Antibody recognition of a bacterial cupin barrel protein

The starting design is an antibody Fv modelled against a bacterial Cupin 2 conserved barrel domain-containing protein. All structures and binding effects here are computed predictions, and none has been measured.

Target sequence: MNLVKITAGPDGKSLFQDTPITLTDKGKFGRFSDLQVVPGFMFREASADYASGWHVVPNPVYLIFLSGQVEITVGTGEKRVFGAGSVIYADDMVGEGHSTRSVSSDPVQSILINLPVKA

Starting design: VH: EVQLVQSGAEVKKPGSSVKVSCKASGYTLSDYPISWVRQAPGQGLEWMGEILLFWDTIYYAQKFQGRVTITADESTSTAYMELSSLRSEDTAVYYCARGHPESNFVLGYWGQGTLVTVSS VL: NFMLTQPHSVSESPGKTVTISCTRSSGSIGSGHVQWYQQRPGSAPTTVIYRDSNRASGVPDRFSGSIDSSSNSASLTISGLKTEDEADYYCQSYDFYVNTFVFGGGTKLTVL

In silico complex, binder last:
Amino acid sequence: MNLVKITAGPDGKSLFQDTPITLTDKGKFGRFSDLQVVPGFMFREASADYASGWHVVPNPVYLIFLSGQVEITVGTGEKRVFGAGSVIYADDMVGEGHSTRSVSSDPVQSILINLPVKA
Amino acid sequence: EVQLVQSGAEVKKPGSSVKVSCKASGYTLSDYPISWVRQAPGQGLEWMGEILLFWDTIYYAQKFQGRVTITADESTSTAYMELSSLRSEDTAVYYCARGHPESNFVLGYWGQGTLVTVSS
Amino acid sequence: NFMLTQPHSVSESPGKTVTISCTRSSGSIGSGHVQWYQQRPGSAPTTVIYRDSNRASGVPDRFSGSIDSSSNSASLTISGLKTEDEADYYCQSYDFYVNTFVFGGGTKLTVL
């Protein structure tokens, strides 16, 4: 199971980092990650013409895609397309951030989990 | 069409406060950040801060930290900048500016400016 | 943390080409990208160039922007200079470590 992180590299440019999620066998109930405690979540729908422009995230965020597709461009210039089943963790809070645009005709549906900035 | 229409000119005494409004039309206020930039007579542009309504986040330039308050009212599509403890060197034209569709780091649309004069 | 330095003024004749420089004091000029704004007397600034070299909507092809890594600078070039190009020009970049917009001091362009 893969988590794609978007984080600022040493030069301040955001980059994609493929991060395997470790799953531990729990018998008949399946394989599980460690428990993740979060403040809450929101359902989000973005239109087919959605484009964010370049921005940083002011706080860490999980994005879990349910339908539609987006293309994300990071500070290194790398582009990736994400759709249903994609899990992104973004914490590029410095640097030029990233840019997102819808690349599907259907609306993009996702779950957004804002995490607090560590004090 | 995107428009930012600011409140009228003001004359203020030292030690008072001023609140400048910026009414946005042609887009949804929370879609883009709003920055405040000032320009003293004969001087260059000086960024004061910005509000990112989608993220519920405000950044202030360190020079103005503690004296500037940036707010917004989505129901009236209006952003506000309040500068307190005014001094004569705060005499300037104050602009609001919106982020560009391609980047939040670009000031794509500008209000007409509001002259604030601080005199005794 | 960094400053952007522009010449105070430049002048050139109609029909000629002028270049306005914008030099970054520390860190790479390419890391923050550079915008250029035009301000006519008594008016608000307007965007001419964004993200180094992209022309804003409605800006003539004779305006161009570029980056030179070796001199750590950006340039605004105006060819076929017209009298209506007489204005103040500001470069701007972004300091990502302190989340601050940084403006150059401005350049007055005179068309003689």

HC and LC denote the binder's heavy and light chains, each numbered sequentially. CDR-H3 lies along a target loop, where HC Glu102 and Asn104 form main-chain hydrogen bonds with target Trp54. HC Ser103, HC Phe105 and LC Arg51 pack around that tryptophan. HC Trp55 and Thr57 cover target Pro58, while LC His33 and Phe96 meet a second loop at target Glu96.

1. For HC Tyr59→Leu, predicted affinity shows a steep decline from the running best, here the starting design. The tyrosine only grazes target Pro58, yet the mutant cannot be placed reliably on the target. So light a contact does not explain the loss; the ring may help support CDR-H2.

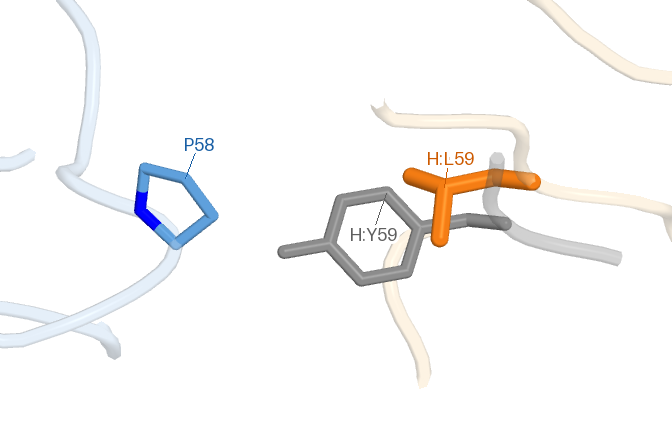
HC Tyr59→Leu beside target Pro58, with the old side chain gray, the new one orange and the target blue. In every panel, a dashed line is a polar contact in that particular model; the text counts only contacts that most of the models share.

2. The HC Thr57→Leu mutant's modelled binding falls far short of the running best. Threonine rests against target Pro58, whereas leucine yields no dependable pose. The space beside the proline may suit a short, partly polar side chain better than a longer hydrocarbon.

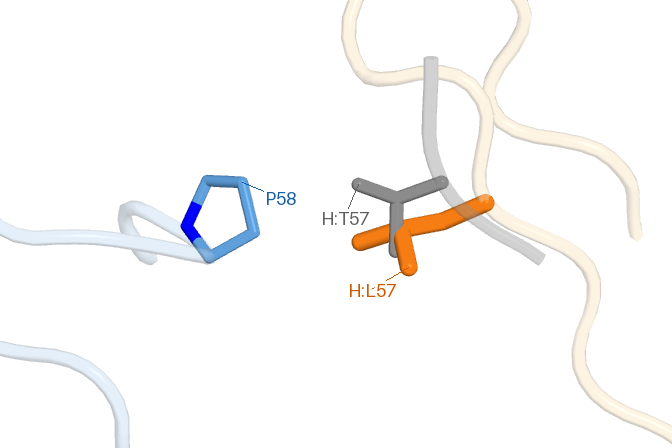
HC Thr57→Leu beside target Pro58.

3. With LC Arg51→Trp and LC Phe96→Asn together, predicted binding goes down sharply. The arginine lies against target Trp54 and the phenylalanine against target Gly95 and Glu96; the mutant's placement is uncertain. One edit trades charge for bulk and the other removes a ring, and this pair alone cannot separate their effects.

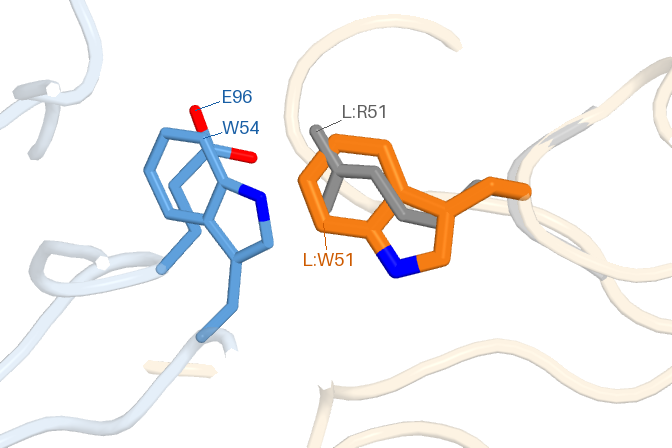
LC Arg51→Trp, overlaid on the earlier design's pose, with target Trp54 and Glu96.

4. For HC Tyr59→Phe with HC Ser103→Glu, computed affinity declines greatly from the running best. The original residues brush target Pro58 and pack against target Trp54, respectively, and the mutant has no settled pose. Losing the tyrosine hydroxyl, putting a longer, charged side chain beside the tryptophan, or both could be responsible.

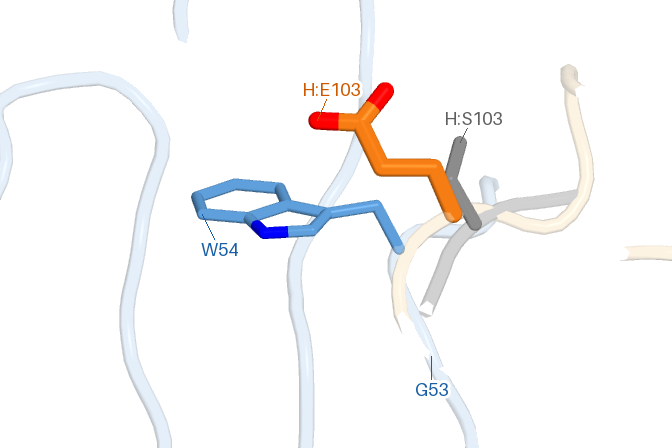
HC Ser103→Glu near target Gly53 and Trp54.

5. The HC Phe105→Gly mutant is predicted to underperform the running best by a wide margin. The phenyl ring spans both target loops, touching Trp54, His55 and Glu96, and without it no convincing complex emerges. Glycine removes that packing surface and probably loosens CDR-H3 as well.

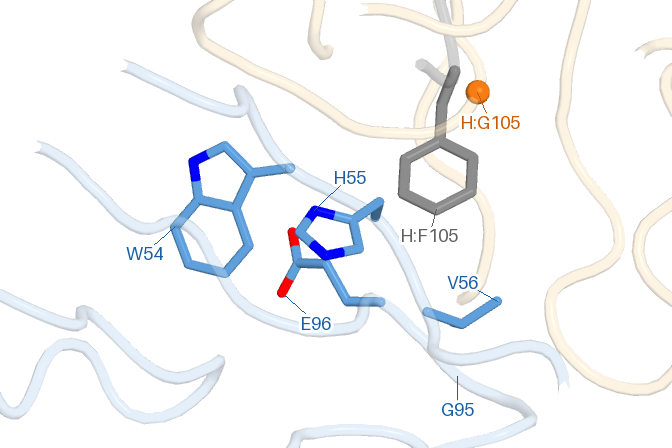
HC Phe105→Gly among target Trp54, His55, Val56, Gly95 and Glu96.

6. If HC Glu102→Trp is made, expected binding drops steeply. The glutamate bonds to target Trp54 through its backbone, which tryptophan could in principle also do, yet the mutant's position is unresolved. A bulky indole may keep the two main chains from approaching closely.

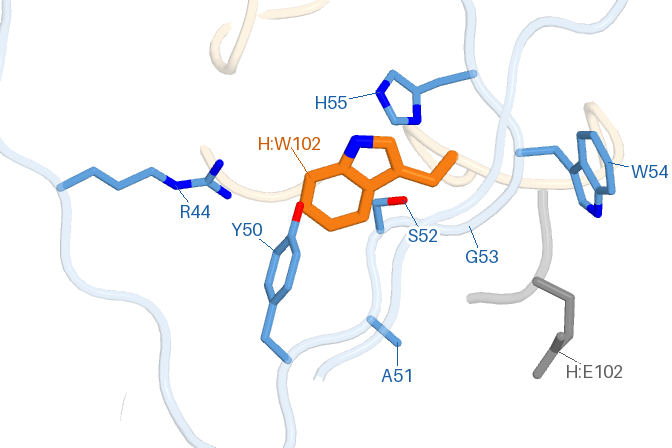
HC Glu102→Trp, overlaid on the earlier design's pose, with target Arg44 and Tyr50 through His55.

7. LC His33→Glu brings a decline in predicted affinity from the running best. Histidine packs against target Glu96 and hydrogen-bonds to it. The mutant gives no trustworthy geometry, but repulsion between two neighbouring carboxylates is a plausible cause.

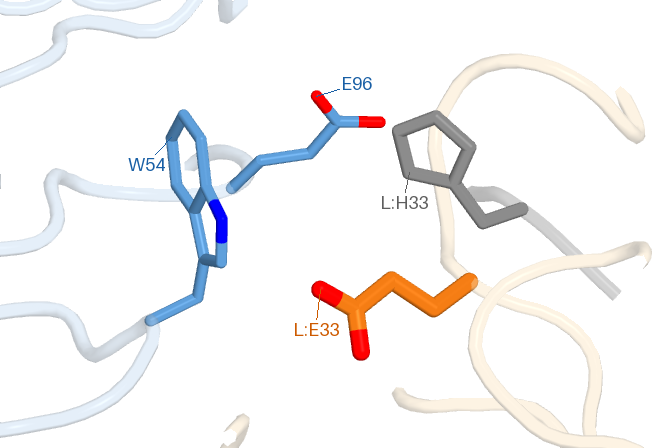
LC His33→Glu near target Trp54 and Glu96.

8. The mutant carrying HC Ser103→Tyr and LC Asn99→Leu trails the running best in modelled binding. The serine sits against target Trp54 and the asparagine just reaches target Met93; their replacements cannot be located with confidence. Crowding at the first site or lost polarity at the second might account for the result.

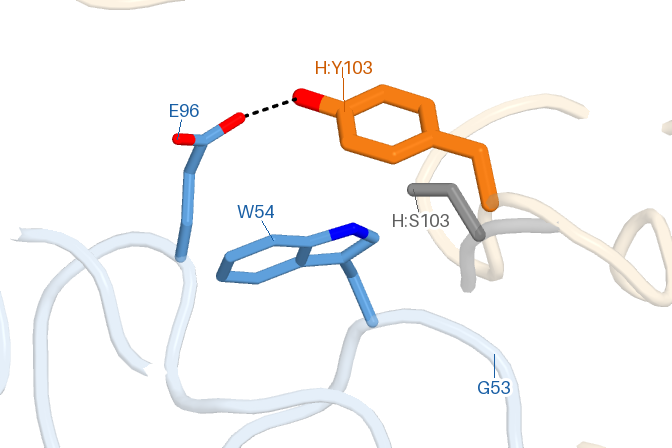
HC Ser103→Tyr near target Gly53, Trp54 and Glu96.

9. With HC Asn104→Leu, predicted binding goes down. Asparagine pairs its backbone with target Trp54 and packs against target His55, while the mutant lacks a reliable pose. Leucine is similar in size, which suggests that the polar amide, or asparagine's tolerance of tight turns, helps shape this loop.

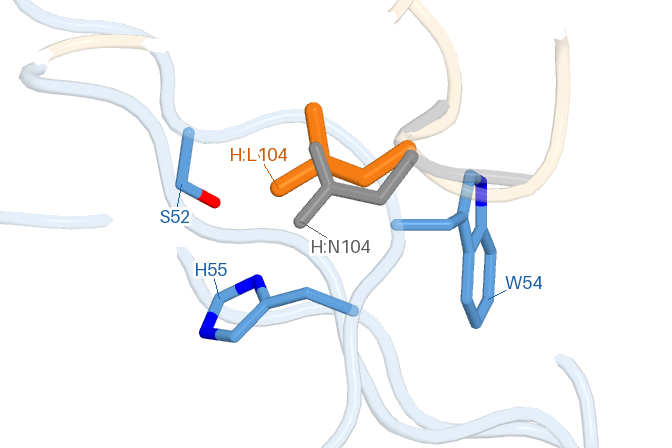
HC Asn104→Leu near target Ser52, Trp54 and His55.

10. For HC Glu102→Phe, computed affinity shows a large decline from the running best. The main-chain bond to target Trp54 again gives way to an uncertain complex. Two aromatic replacements now behave alike, suggesting that this position either lacks room for a ring or benefits from glutamate's charge.

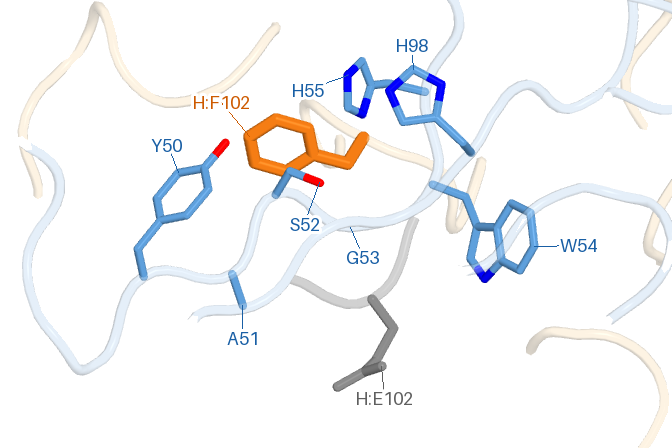
HC Glu102→Phe, overlaid on the earlier design's pose, with target Tyr50 through His55 and His98.

11. The LC Phe96→Asn mutant outperforms the running best in predicted binding, and the edit is carried forward. Phenylalanine touches target Gly95 and Glu96, whereas asparagine keeps only the glycine contact. A small polar group probably suits this exposed backbone and nearby acid better than a ring. The result also points to LC Arg51→Trp as the likely liability in mutant 3.

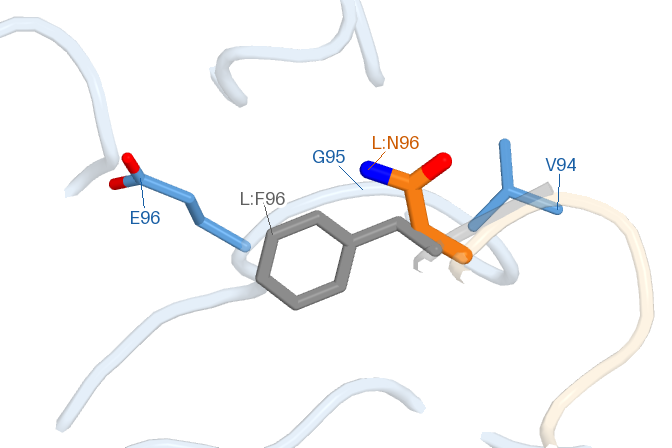
LC Phe96→Asn beside target Val94, Gly95 and Glu96.

12. If HC Trp55→Tyr and LC Arg51→Lys are made together, modelled binding falls sharply. The tryptophan covers target Val57, Pro58 and Asn59, and the arginine lies on target Trp54; the mutant has no clear placement. Although conservative, both edits give up broad, flat groups, indole and guanidinium, and either loss could weaken packing.

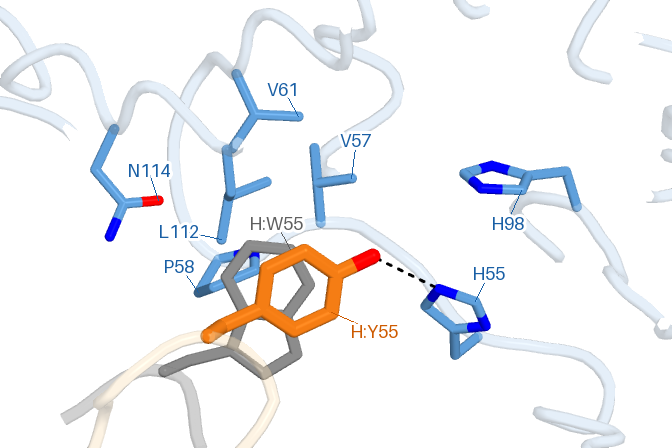
HC Trp55→Tyr with target residues including His55, Val57, Pro58 and Val61.

13. HC Leu52→Phe gives a decline in expected affinity from the running best. Neither residue makes a lasting target contact, so the effect appears indirect. LC Asn96 gains a hydrogen bond to the target Gly95 backbone and LC Tyr97 meets target Val94, but HC Trp55 leaves target Asn59 and HC Phe105 leaves target Glu96. The larger side chain may displace neighbouring binder loops.

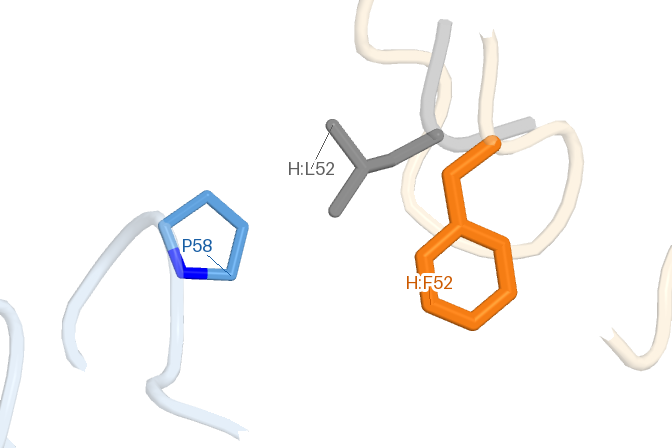
HC Leu52→Phe with target Pro58.

14. The LC Asn99→Lys mutant surpasses the running best in computed binding and takes its place. Asparagine only skims target Val56 and Met93, while lysine hydrogen-bonds to the Met93 backbone, probably thanks to its longer reach. LC Asn96 also gains packing against target Val94 and a bond to the target Gly95 backbone. The two HC contacts lost in mutant 13 disappear here too, so their loss alone hardly explains that earlier decline.

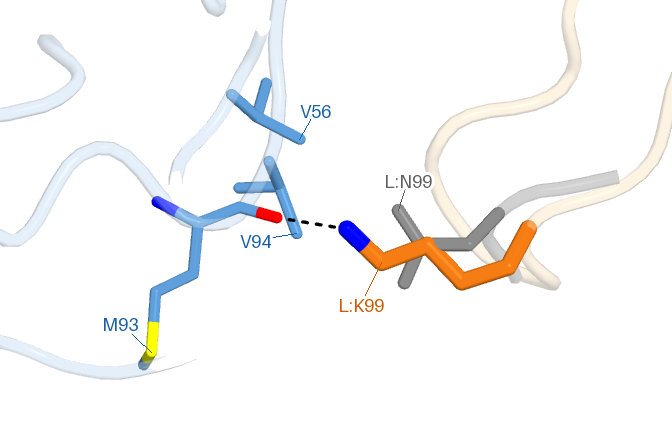
LC Asn99→Lys near target Val56, Met93 and Val94.

15. With LC Gly32→Met and LC Asn96→Thr, predicted binding goes up, and both edits are kept. Methionine packs against target Gly95 and Glu96, where glycine has no persistent contact. Threonine preserves asparagine's packing with target Val94 and Gly95 and its bond to the Gly95 backbone, while HC Phe105 regains target Glu96. Either the added surface or threonine's more constrained shape could contribute.

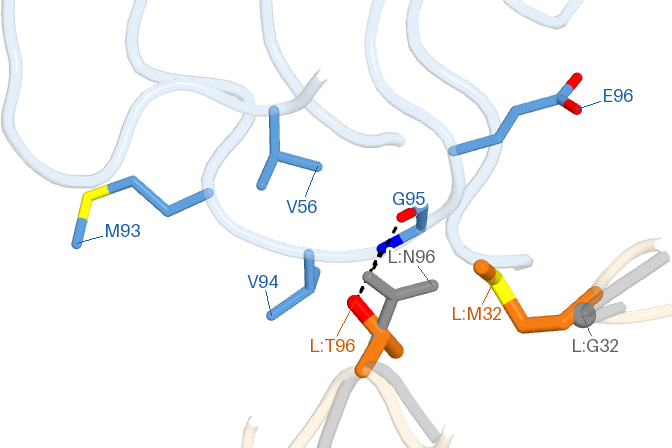
LC Asn96→Thr and LC Gly32→Met with target Val56 and Met93 through Glu96.

16. For the reversal LC Met32→Gly, modelled affinity shows no real departure from the running best, which keeps its methionine. The position loses its contacts with target Gly95 and Glu96, HC Phe105 exchanges target Glu96 for Trp54, and LC Thr96 picks up target Val56. Methionine thus seems dispensable, leaving threonine as the likelier source of the preceding gain.

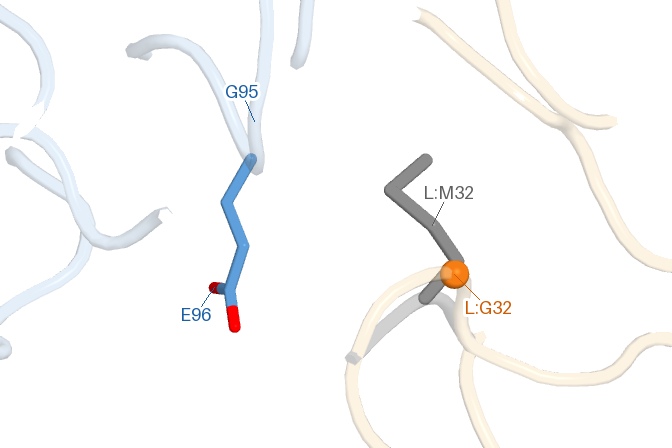
LC Met32→Gly beside target Gly95 and Glu96.

17. The mutant combining HC Tyr59→Trp and LC Tyr97→Met greatly underperforms the running best in predicted binding. The first tyrosine brushes target Pro58 and the second packs against target Val94, but neither replacement holds a contact. HC Phe105 also loses target Val56, and LC Thr96 loses target Val94. Blame cannot be divided, although every mutant that replaces HC Tyr59 fares much worse.

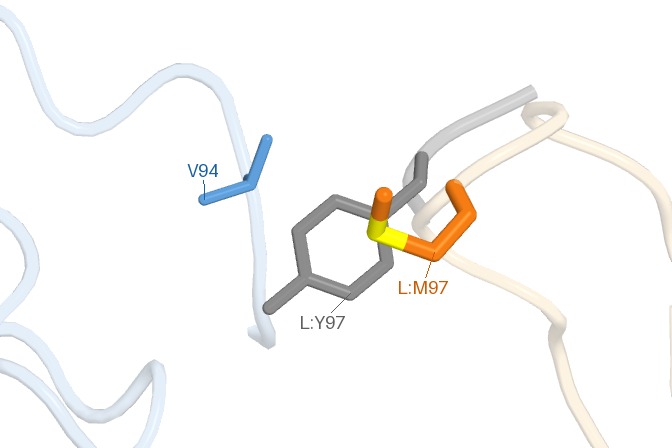
LC Tyr97→Met with target Val94.

The best design overall is mutant 15, which differs from the start by LC Gly32→Met, Phe96→Thr and Asn99→Lys. Its interface is modelled with confidence, and its predicted binding is far better than that of the starting design.

Final design: VH: EVQLVQSGAEVKKPGSSVKVSCKASGYTLSDYPISWVRQAPGQGLEWMGEILLFWDTIYYAQKFQGRVTITADESTSTAYMELSSLRSEDTAVYYCARGHPESNFVLGYWGQGTLVTVSS VL: NFMLTQPHSVSESPGKTVTISCTRSSGSIGSMHVQWYQQRPGSAPTTVIYRDSNRASGVPDRFSGSIDSSSNSASLTISGLKTEDEADYYCQSYDTYVKTFVFGGGTKLTVL

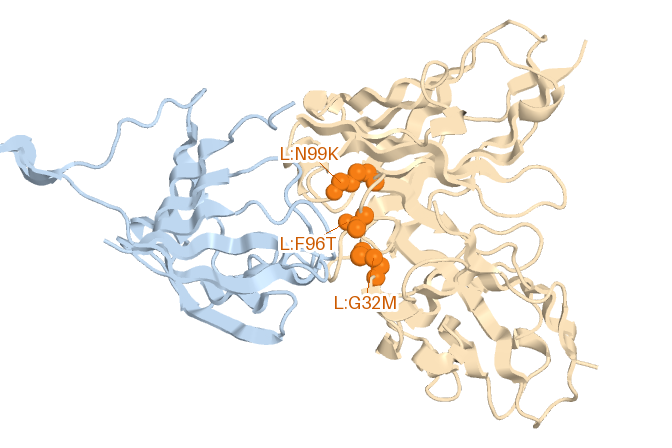
The final complex, with the target pale blue, the binder pale orange and side chains that differ from the start as orange spheres.

The predictions favor a binder that holds two target loops. Along target Trp54 to Pro58, they favor main-chain pairing from the polar HC Glu102 and Asn104, aromatic packing from HC Phe105 and Trp55, and a compact HC Thr57. HC Tyr59 and Leu52 appear worth keeping despite little direct contact.

Along target Met93 to Glu96, they favor side chains that bond to exposed backbone: a small polar residue at LC 96, preferably threonine, and a long donor such as lysine at LC 99. LC Tyr97 covers target Val94. Target Glu96 takes a hydrogen bond from LC His33 and, in the final model, a salt bridge from LC Arg51, which also lies against target Trp54. LC 32 accepts either methionine or glycine.

The predictions disfavor aromatic rings at HC 102, phenylalanine at HC 52 or LC 96, leucine at HC 57, 59 or 104, removal of the HC 105 ring, and an acid at LC 33 facing target Glu96.